# Substitutions in a nanobody against a DUF4160 domain-containing protein

Target, a bacterial DUF4160 domain-containing protein: MPTICMFRGIKIYINYKDHLPPHFHAEYGEYDCCITIEDIELLTGSMPNKQLKMLFGWAALHQEELKEEWYLAQLQKELFAIEPLK

Starting nanobody, numbered sequentially: EVQLVESGGGLVQPGGSLRLSCAASGFPVSTYNTAWYRQAPGKGRELVAGIFSTGRTLYADSVKGRFTISRDNAKNTLYLQMNSLRPEDTAVYYCAATDLRPTPNGYDEHWGQGTLVTVSS

Predicted structure:
Amino acid sequence: MPTICMFRGIKIYINYKDHLPPHFHAEYGEYDCCITIEDIELLTGSMPNKQLKMLFGWAALHQEELKEEWYLAQLQKELFAIEPLK
Amino acid sequence: EVQLVESGGGLVQPGGSLRLSCAASGFPVSTYNTAWYRQAPGKGRELVAGIFSTGRTLYADSVKGRFTISRDNAKNTLYLQMNSLRPEDTAVYYCAATDLRPTPNGYDEHWGQGTLVTVSS
Repeated sequence: MPTICMFRGIKIYINYKDHLPPHFHAEYGEYDCCITIEDIELLTGSMPNKQLKMLFGWAALHQEELKEEWYLAQLQKELFAIEPLK
Repeated sequence: EVQLVESGGGLVQPGGSLRLSCAASGFPVSTYNTAWYRQAPGKGRELVAGIFSTGRTLYADSVKGRFTISRDNAKNTLYLQMNSLRPEDTAVYYCAATDLRPTPNGYDEHWGQGTLVTVSS
């Protein structure tokens, strides 16, 4: 699973050839979730409120890069690292 | 209506250079992800170089360091500068534009008609 970013104990990745809608995965301790790229909404799973807010903010800042990552993942091409939230 | 028209192909000797152009109409090139593909005789179509709306580029390993993709938003044109050409670069080169919003049937892609590049002594 290609990791595209890590910050504040959160690991973010996009799976190759994953199902629509376009989404990314986030892991934090025992929590994991999927967040949609187009609407930036929780799709499945759970995440503590503080981390979820950070993920929404990060995703909003990097939405165009996330769309590119999803496209590359569908083509099974190498993904790139996105700048972490500081 | 989205249209893409390639030009600049031709016959060139090994080690030579060519610059391909792709004139786009019906959309701003800056809003789509655009790419050059090529198809050699008897082979499938392969990605050569791409440029995303953000400006991020990607290249096939076989052309890295020799080819450069670029775009001119004012002229609504995509370019491929091809240097140090080799006989294996011989192919029909196609310009393509892709909306990054996938559909259930995949991505919506628009293609040009192609321009032939022949690298031969």

All structures and binding changes here are computed predictions, not measurements.

## R101N/P104I/Y107W

In the binder's CDR3 loop, Y107 rests against target Y71, while R101 and P104 graze target E38 and L20, respectively. Does R101N/P104I/Y107W gain or lose affinity relative to the parent, the best design so far?

Prediction: It loses affinity. The mutant has no reliable pose to show which substitution is responsible, and the starting design remains the parent.

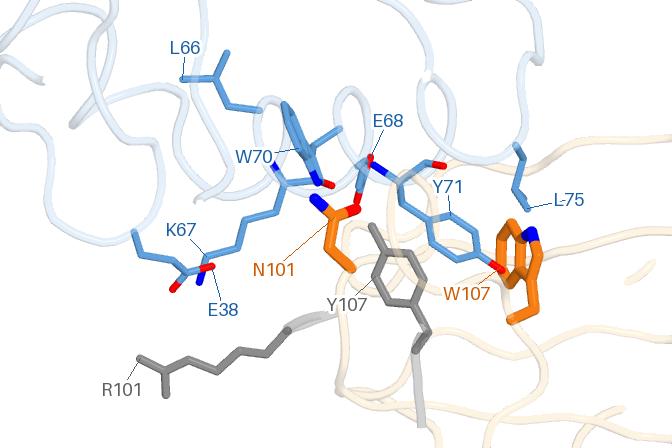
Y107W and R101N overlaid on the parent's pose, with old side chains gray, new ones orange and target residues, including E38 and Y71, blue. Throughout, dashed lines are the polar contacts of just the one model drawn; the description keeps to bonds found in a majority of the models.

## F52L

Binder F52, in CDR2, lies against E68, Y71 and L72 on a target helix. Would you expect F52L to loosen the binder's hold?

Prediction: Yes, it loosens, so F52 stays. The pose is uncertain, but leucine may cover this patch less fully than a broad aromatic ring.

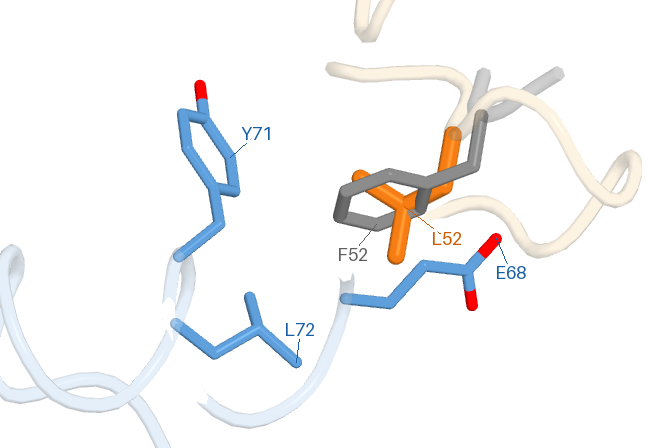
F52L beside target E68, Y71 and L72.

## F52Y/T98D/Y107T

Binder F52, T98 and Y107 all meet target Y71, though T98 only brushes it. Is F52Y/T98D/Y107T likely to strengthen binding?

Prediction: No, it probably weakens it, and the parent stands. No dependable pose emerges, but losing a ring and adding polar groups around Y71 could be costly.

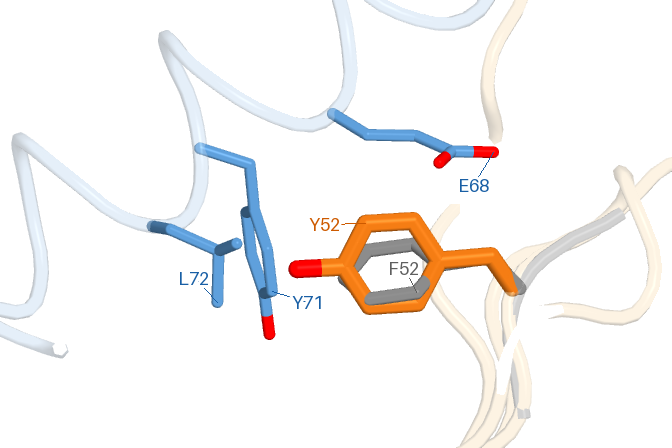
F52Y overlaid on the parent's pose near target E68, Y71 and L72.

## R56Q/L58V

In CDR2, binder R56 forms salt bridges with target E65 and E68 and leans on F80. Binder L58 skims target L72. Does R56Q/L58V favor or disfavor binding?

Prediction: It disfavors binding and is dropped. The new contacts are unclear, though neutral glutamine cannot form those salt bridges.

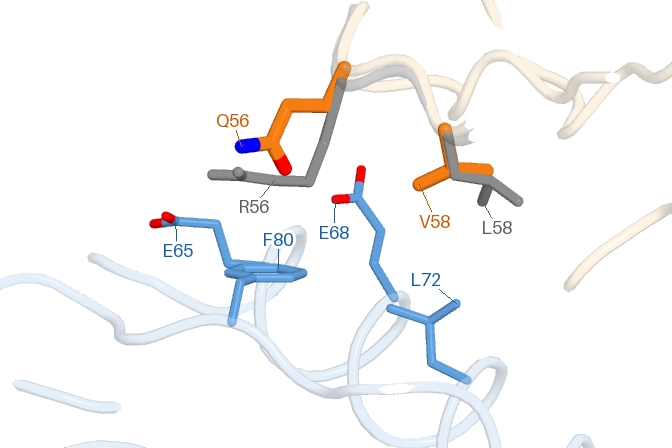
R56Q/L58V overlaid on the parent's pose near target E65, E68, L72 and F80.

## R56K/L58V

Here lysine replaces binder R56 beside target E65, E68 and F80, and valine again replaces L58 near target L72. What is the net effect?

Prediction: A net loss in binding, with no trustworthy pose, so the parent stays. Positive charge alone does not rescue the pair: arginine's shape may matter, or L58V may carry its own cost.

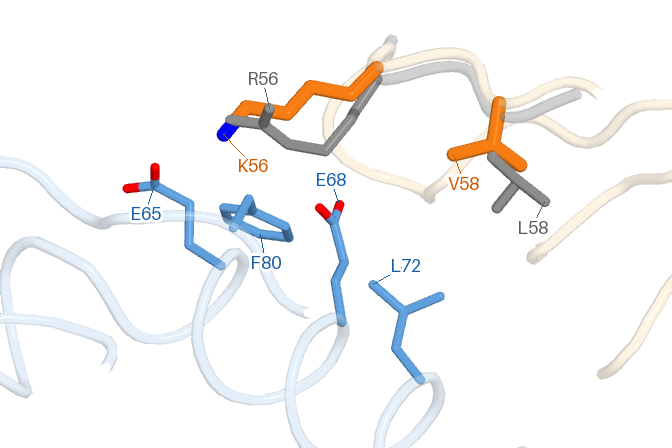
R56K/L58V overlaid on the parent's pose near target E65, E68, L72 and F80.

## L100V/P102W

In CDR3, binder L100 contacts target K67, E68 and Y71, while P102 meets target loop residues L20 and P22. Can L100V/P102W be regarded as beneficial?

Prediction: No, it is detrimental and is set aside. The mutant cannot be placed reliably. Trading rigid proline for bulky tryptophan might disturb CDR3, but the two effects are not separated.

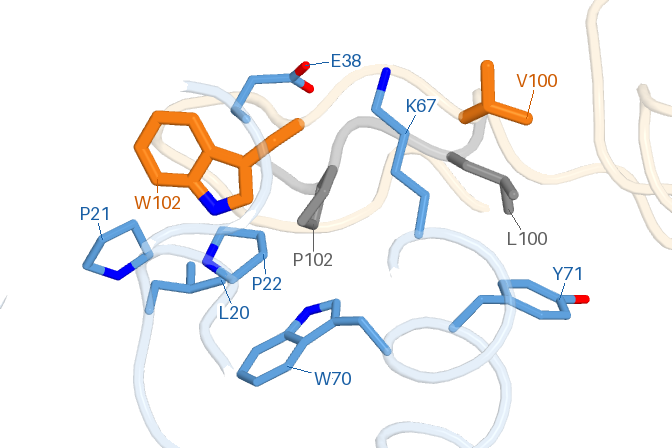
L100V/P102W near target L20, P22, K67 and Y71.

## S53Y/R56L/P104T

Binder S53 lightly touches target E64 and E68, R56 pairs with target E65 and E68, and P104 grazes target L20. Does S53Y/R56L/P104T gain or lose affinity?

Prediction: It loses affinity and is discarded. Without a settled pose, the loss of charge beside an acidic helix is only a plausible cause.

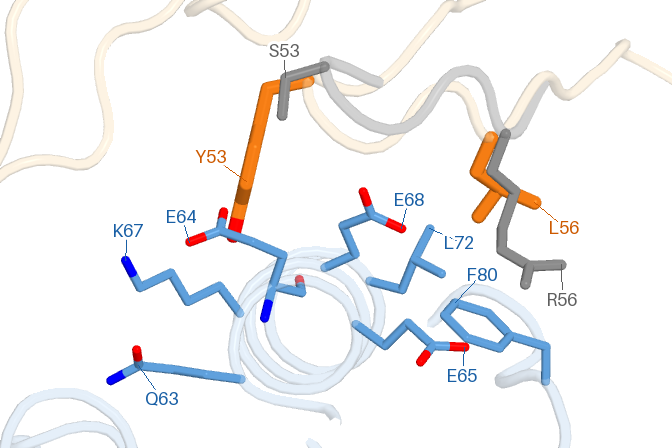
R56L and S53Y overlaid on the parent's pose near target E64, E65, E68 and F80.

## T54G/L100E/P102Q

Binder T54 hydrogen-bonds to target E68, L100 sits against target K67, E68 and Y71, and P102 meets target L20 and P22. Would T54G/L100E/P102Q loosen the hold?

Prediction: Yes, it loosens, and the parent is retained. The geometry is unresolved, but glycine lacks threonine's hydroxyl, and a new glutamate could repel E68.

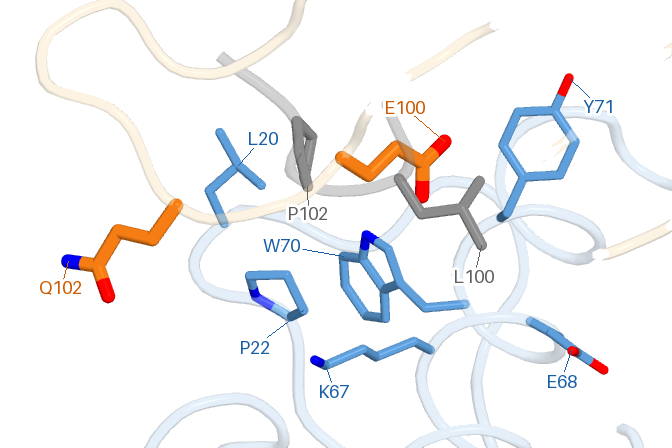
L100E and P102Q overlaid on the parent's pose near target L20, P22, E68 and Y71.

## Y107L

The ring of binder Y107 contacts target Y71. Is Y107L alone likely to strengthen binding?

Prediction: No, it probably weakens it, so Y107 stays. No clear pose results, but hydrophobicity alone seems a poor replacement for tyrosine's shape and hydroxyl.

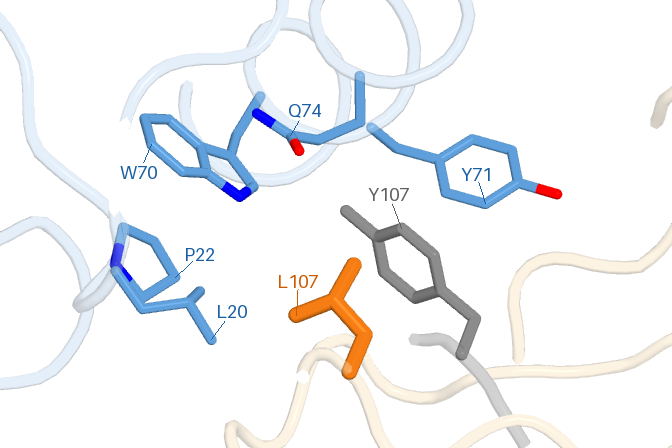
Y107L near target W70, Y71 and Q74.

## R56F/L58F/T98N

Binder R56 bridges to target E65 and E68, while L58 and T98 just reach target L72 and Y71, respectively. Does R56F/L58F/T98N favor or disfavor binding?

Prediction: It disfavors binding and is not kept. The placement is uncertain, but added rings may not make up for lost salt bridges.

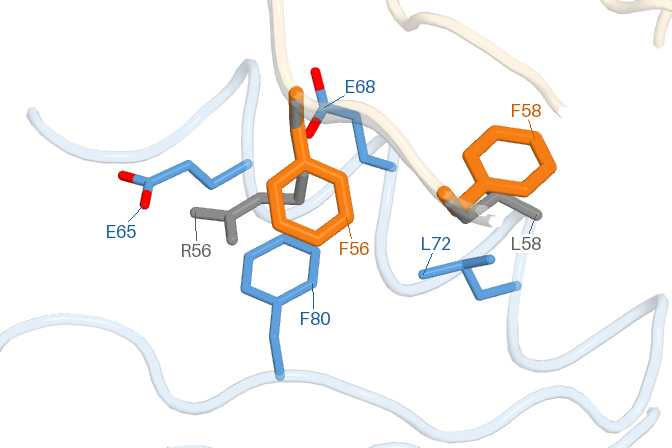
R56F and L58F overlaid on the parent's pose near target E65, E68, L72 and F80.

## S53K

Binder S53, in CDR2, makes only glancing contact with target E64 and E68. What is the net effect of S53K?

Prediction: A net gain in binding, and this mutant becomes the parent. K53 lies against E64 and forms a salt bridge with it. Lysine apparently supplies the reach and charge that serine lacks.

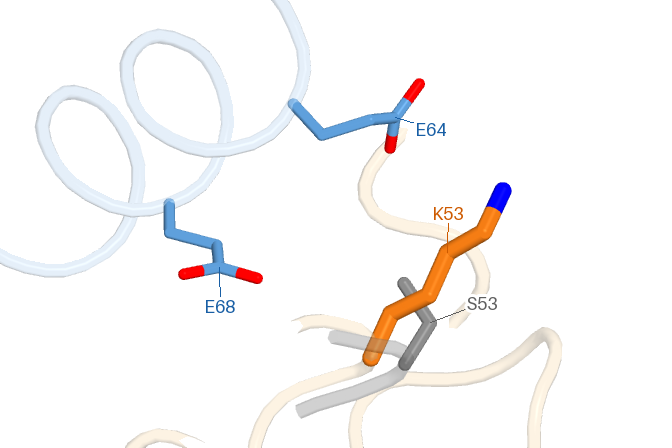
S53K beside target E64 and E68.

## R56G/L100E

In the new parent, binder R56 rests on target F80, and L100 on target K67, E68 and Y71. Can R56G/L100E be regarded as beneficial?

Prediction: No, it is strongly detrimental, and the S53K parent stays. There is no credible pose. Glycine presumably gives up the F80 contact, while glutamate brings like charge toward E68.

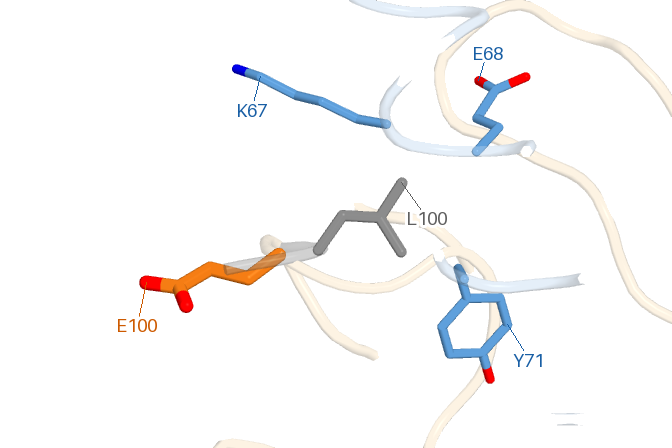
L100E overlaid on the parent's pose near target K67, E68 and Y71.

## R56P/Y107K

Binder R56 and Y107 each contact a target ring, F80 and Y71 respectively. Does R56P/Y107K gain or lose affinity?

Prediction: It loses a great deal of affinity and is dropped. Its contacts are unresolved, but proline could distort CDR2, and lysine cannot reproduce tyrosine's flat face.

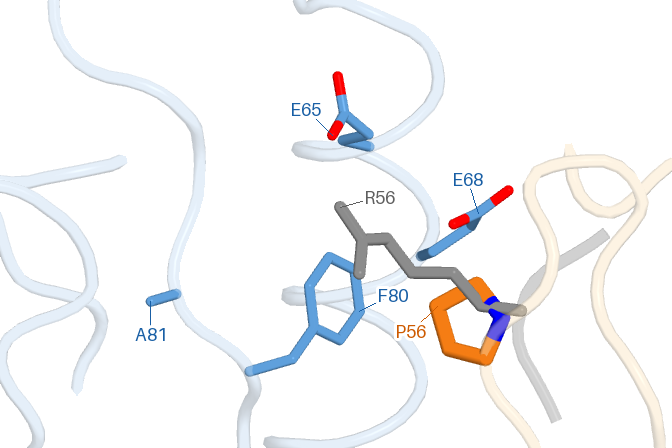
R56P near target E65, E68 and F80.

## P102E/P104L/Y107F

Binder P102 sits against target L20 and P22, P104 skims L20, and Y107 meets target Y71. Would P102E/P104L/Y107F loosen the hold?

Prediction: Yes, it loosens, so the parent is unchanged. Neither E102 nor F107 keeps a stable target contact. L104 now meets P22, and binder D61 gains a salt bridge with target K77, but these apparently fail to compensate.

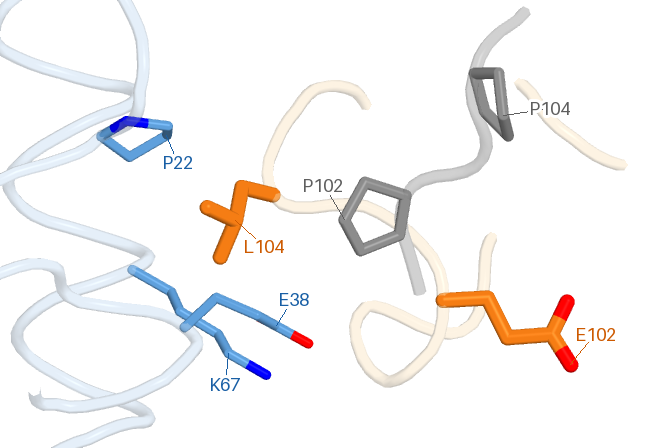
P102E and P104L near target P22, E38 and K67, with the parent overlaid on the mutant's pose.

## N33F/R101T

Binder N33, in CDR1, only brushes target Y71, and R101 has no consistent contact in this parent. Is N33F/R101T likely to strengthen binding?

Prediction: Yes, likely, and both substitutions join S53K in the parent. F33 presses against Y71, while T101 has no lasting contact. The added aromatic packing is a plausible explanation, although neither substitution is tested alone.

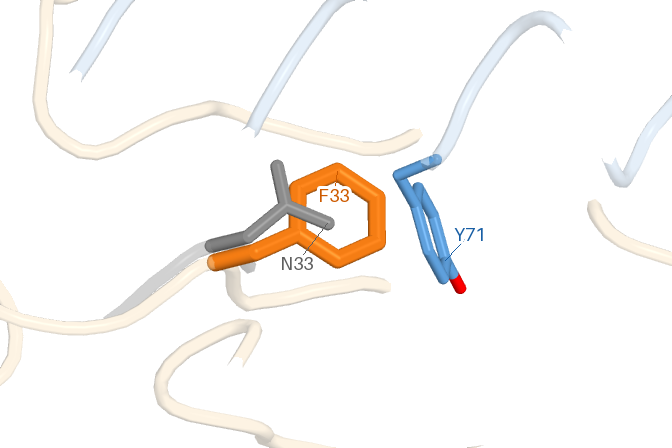
N33F beside target Y71.

## F52M

Binder F52 still spans target E68, Y71 and L72. Does F52M favor or disfavor binding?

Prediction: It disfavors binding, so F52 remains. Methionine keeps E68 and L72 but loses Y71. Together with F52L, this suggests that covering the whole patch takes a ring.

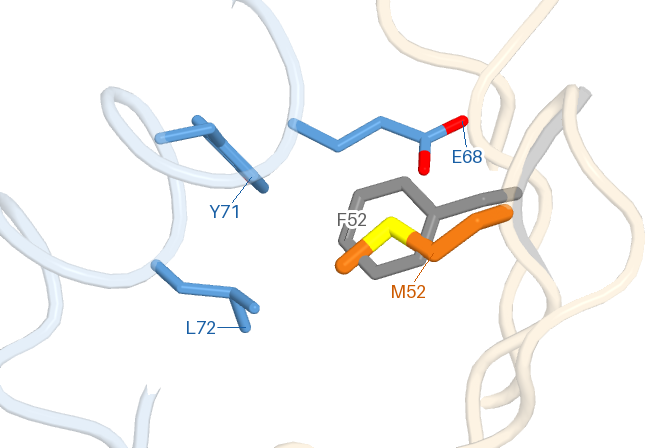
F52M beside target E68, Y71 and L72.

## T31S/T57L/L100V

Binder T31 in CDR1 and T57 in CDR2 make no stable target contact, and L100 currently meets target E68 and Y71. What is the net effect of T31S/T57L/L100V?

Prediction: A large net gain in binding, and all three enter the parent. V100 contacts target K67 as well as E68 and Y71, L57 grazes target F80, and S31 remains unengaged. Elsewhere, binder K53 gains a backbone hydrogen bond to E68, T54 meets target E65, and R56 hydrogen-bonds to the E65 backbone.

CDR2 seems to seat better against the helix, but no single substitution can take the credit. L100V also appears in a losing mutant with P102W, so its company may matter.

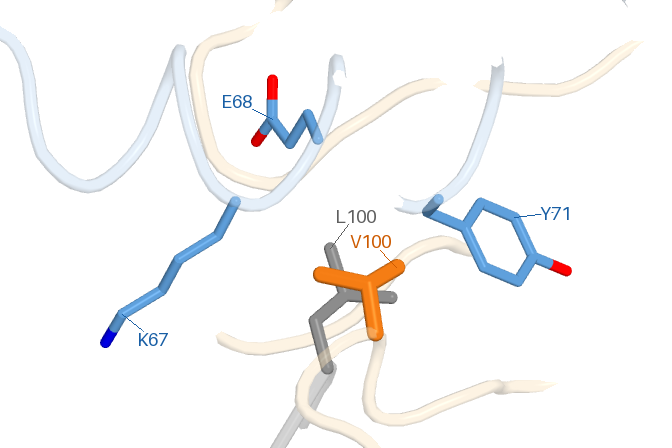
L100V beside target K67, E68 and Y71.

## V100A

Binder V100 nestles against target K67, E68 and Y71. Can trimming it with V100A be regarded as beneficial?

Prediction: No, it is highly detrimental, and V100 stays. A100 holds no steady contact, binder F52 loses a contact with target F80, and R56 loses its hydrogen bond to the target's E65 backbone. Alanine is probably too short to support this arrangement.

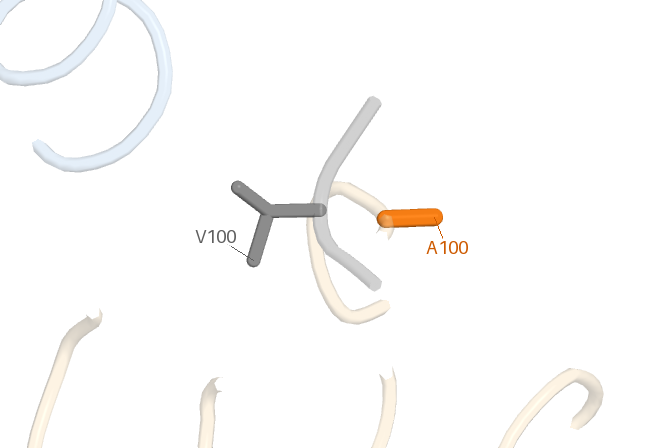
V100A, with the parent overlaid on the mutant's pose.

## L57N

Binder L57 makes only marginal contact with target F80. Does L57N gain or lose affinity?

Prediction: It loses affinity, so L57 is kept. N57 has no stable contact, binder F52 loses F80, and R56 loses both its hydrogen bond to the target's E65 backbone and a salt bridge with target E69. Binder P102 does gain contact with target L20. Leucine may therefore act indirectly, by positioning its CDR2 neighbors.

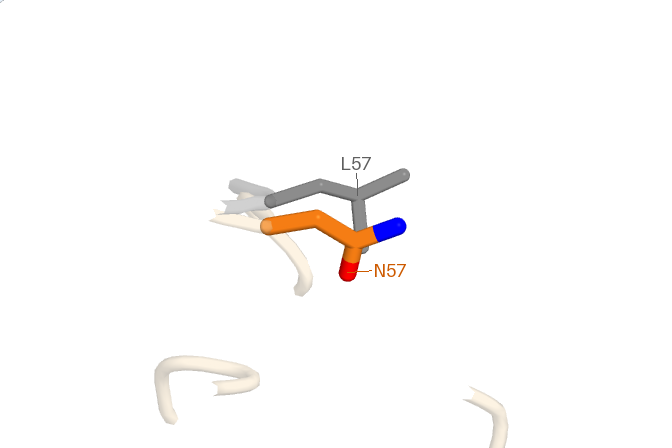
L57N in close-up.

## The resulting design

The best design carries T31S/N33F/S53K/T57L/L100V/R101T. It is predicted to bind far better than the starting nanobody, with a confidently modeled interface.

Final sequence: EVQLVESGGGLVQPGGSLRLSCAASGFPVSSYFTAWYRQAPGKGRELVAGIFKTGRLLYADSVKGRFTISRDNAKNTLYLQMNSLRPEDTAVYYCAATDVTPTPNGYDEHWGQGTLVTVSS

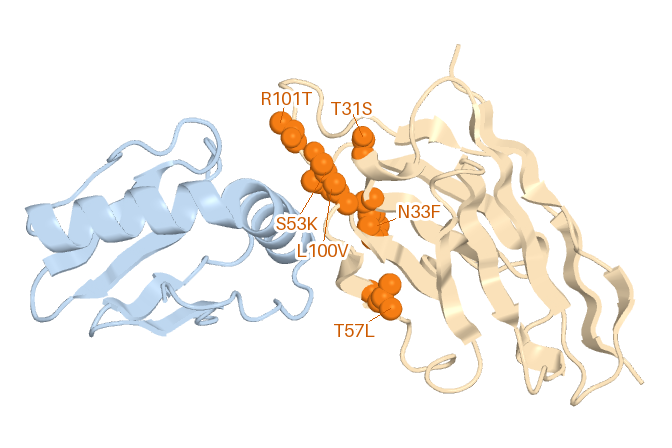
The final complex, with the target pale blue, the binder pale orange and side chains that differ from the start as orange spheres.

## What this target wants

The predictions favor positive charges and hydrogen-bond donors along the target's acidic helix. Binder K53 pairs with target E64, T54 hydrogen-bonds to E68, and R56 bridges to E68 and E69.

They also favor aromatic packing around target Y71, supplied by binder F33, F52 and Y107, with a compact, branched V100 alongside. At the edges, binder P102 meets target P22, L58 meets target L72 and K77, and leucine is preferred to asparagine at binder position 57.

The clearest things to avoid are the single substitutions predicted to weaken binding: F52L, F52M, Y107L, V100A and L57N. Every mutant that replaces binder R56 or P102, or puts glutamate at position 100, also fares worse in the predictions, although those changes are only tested in combination with others.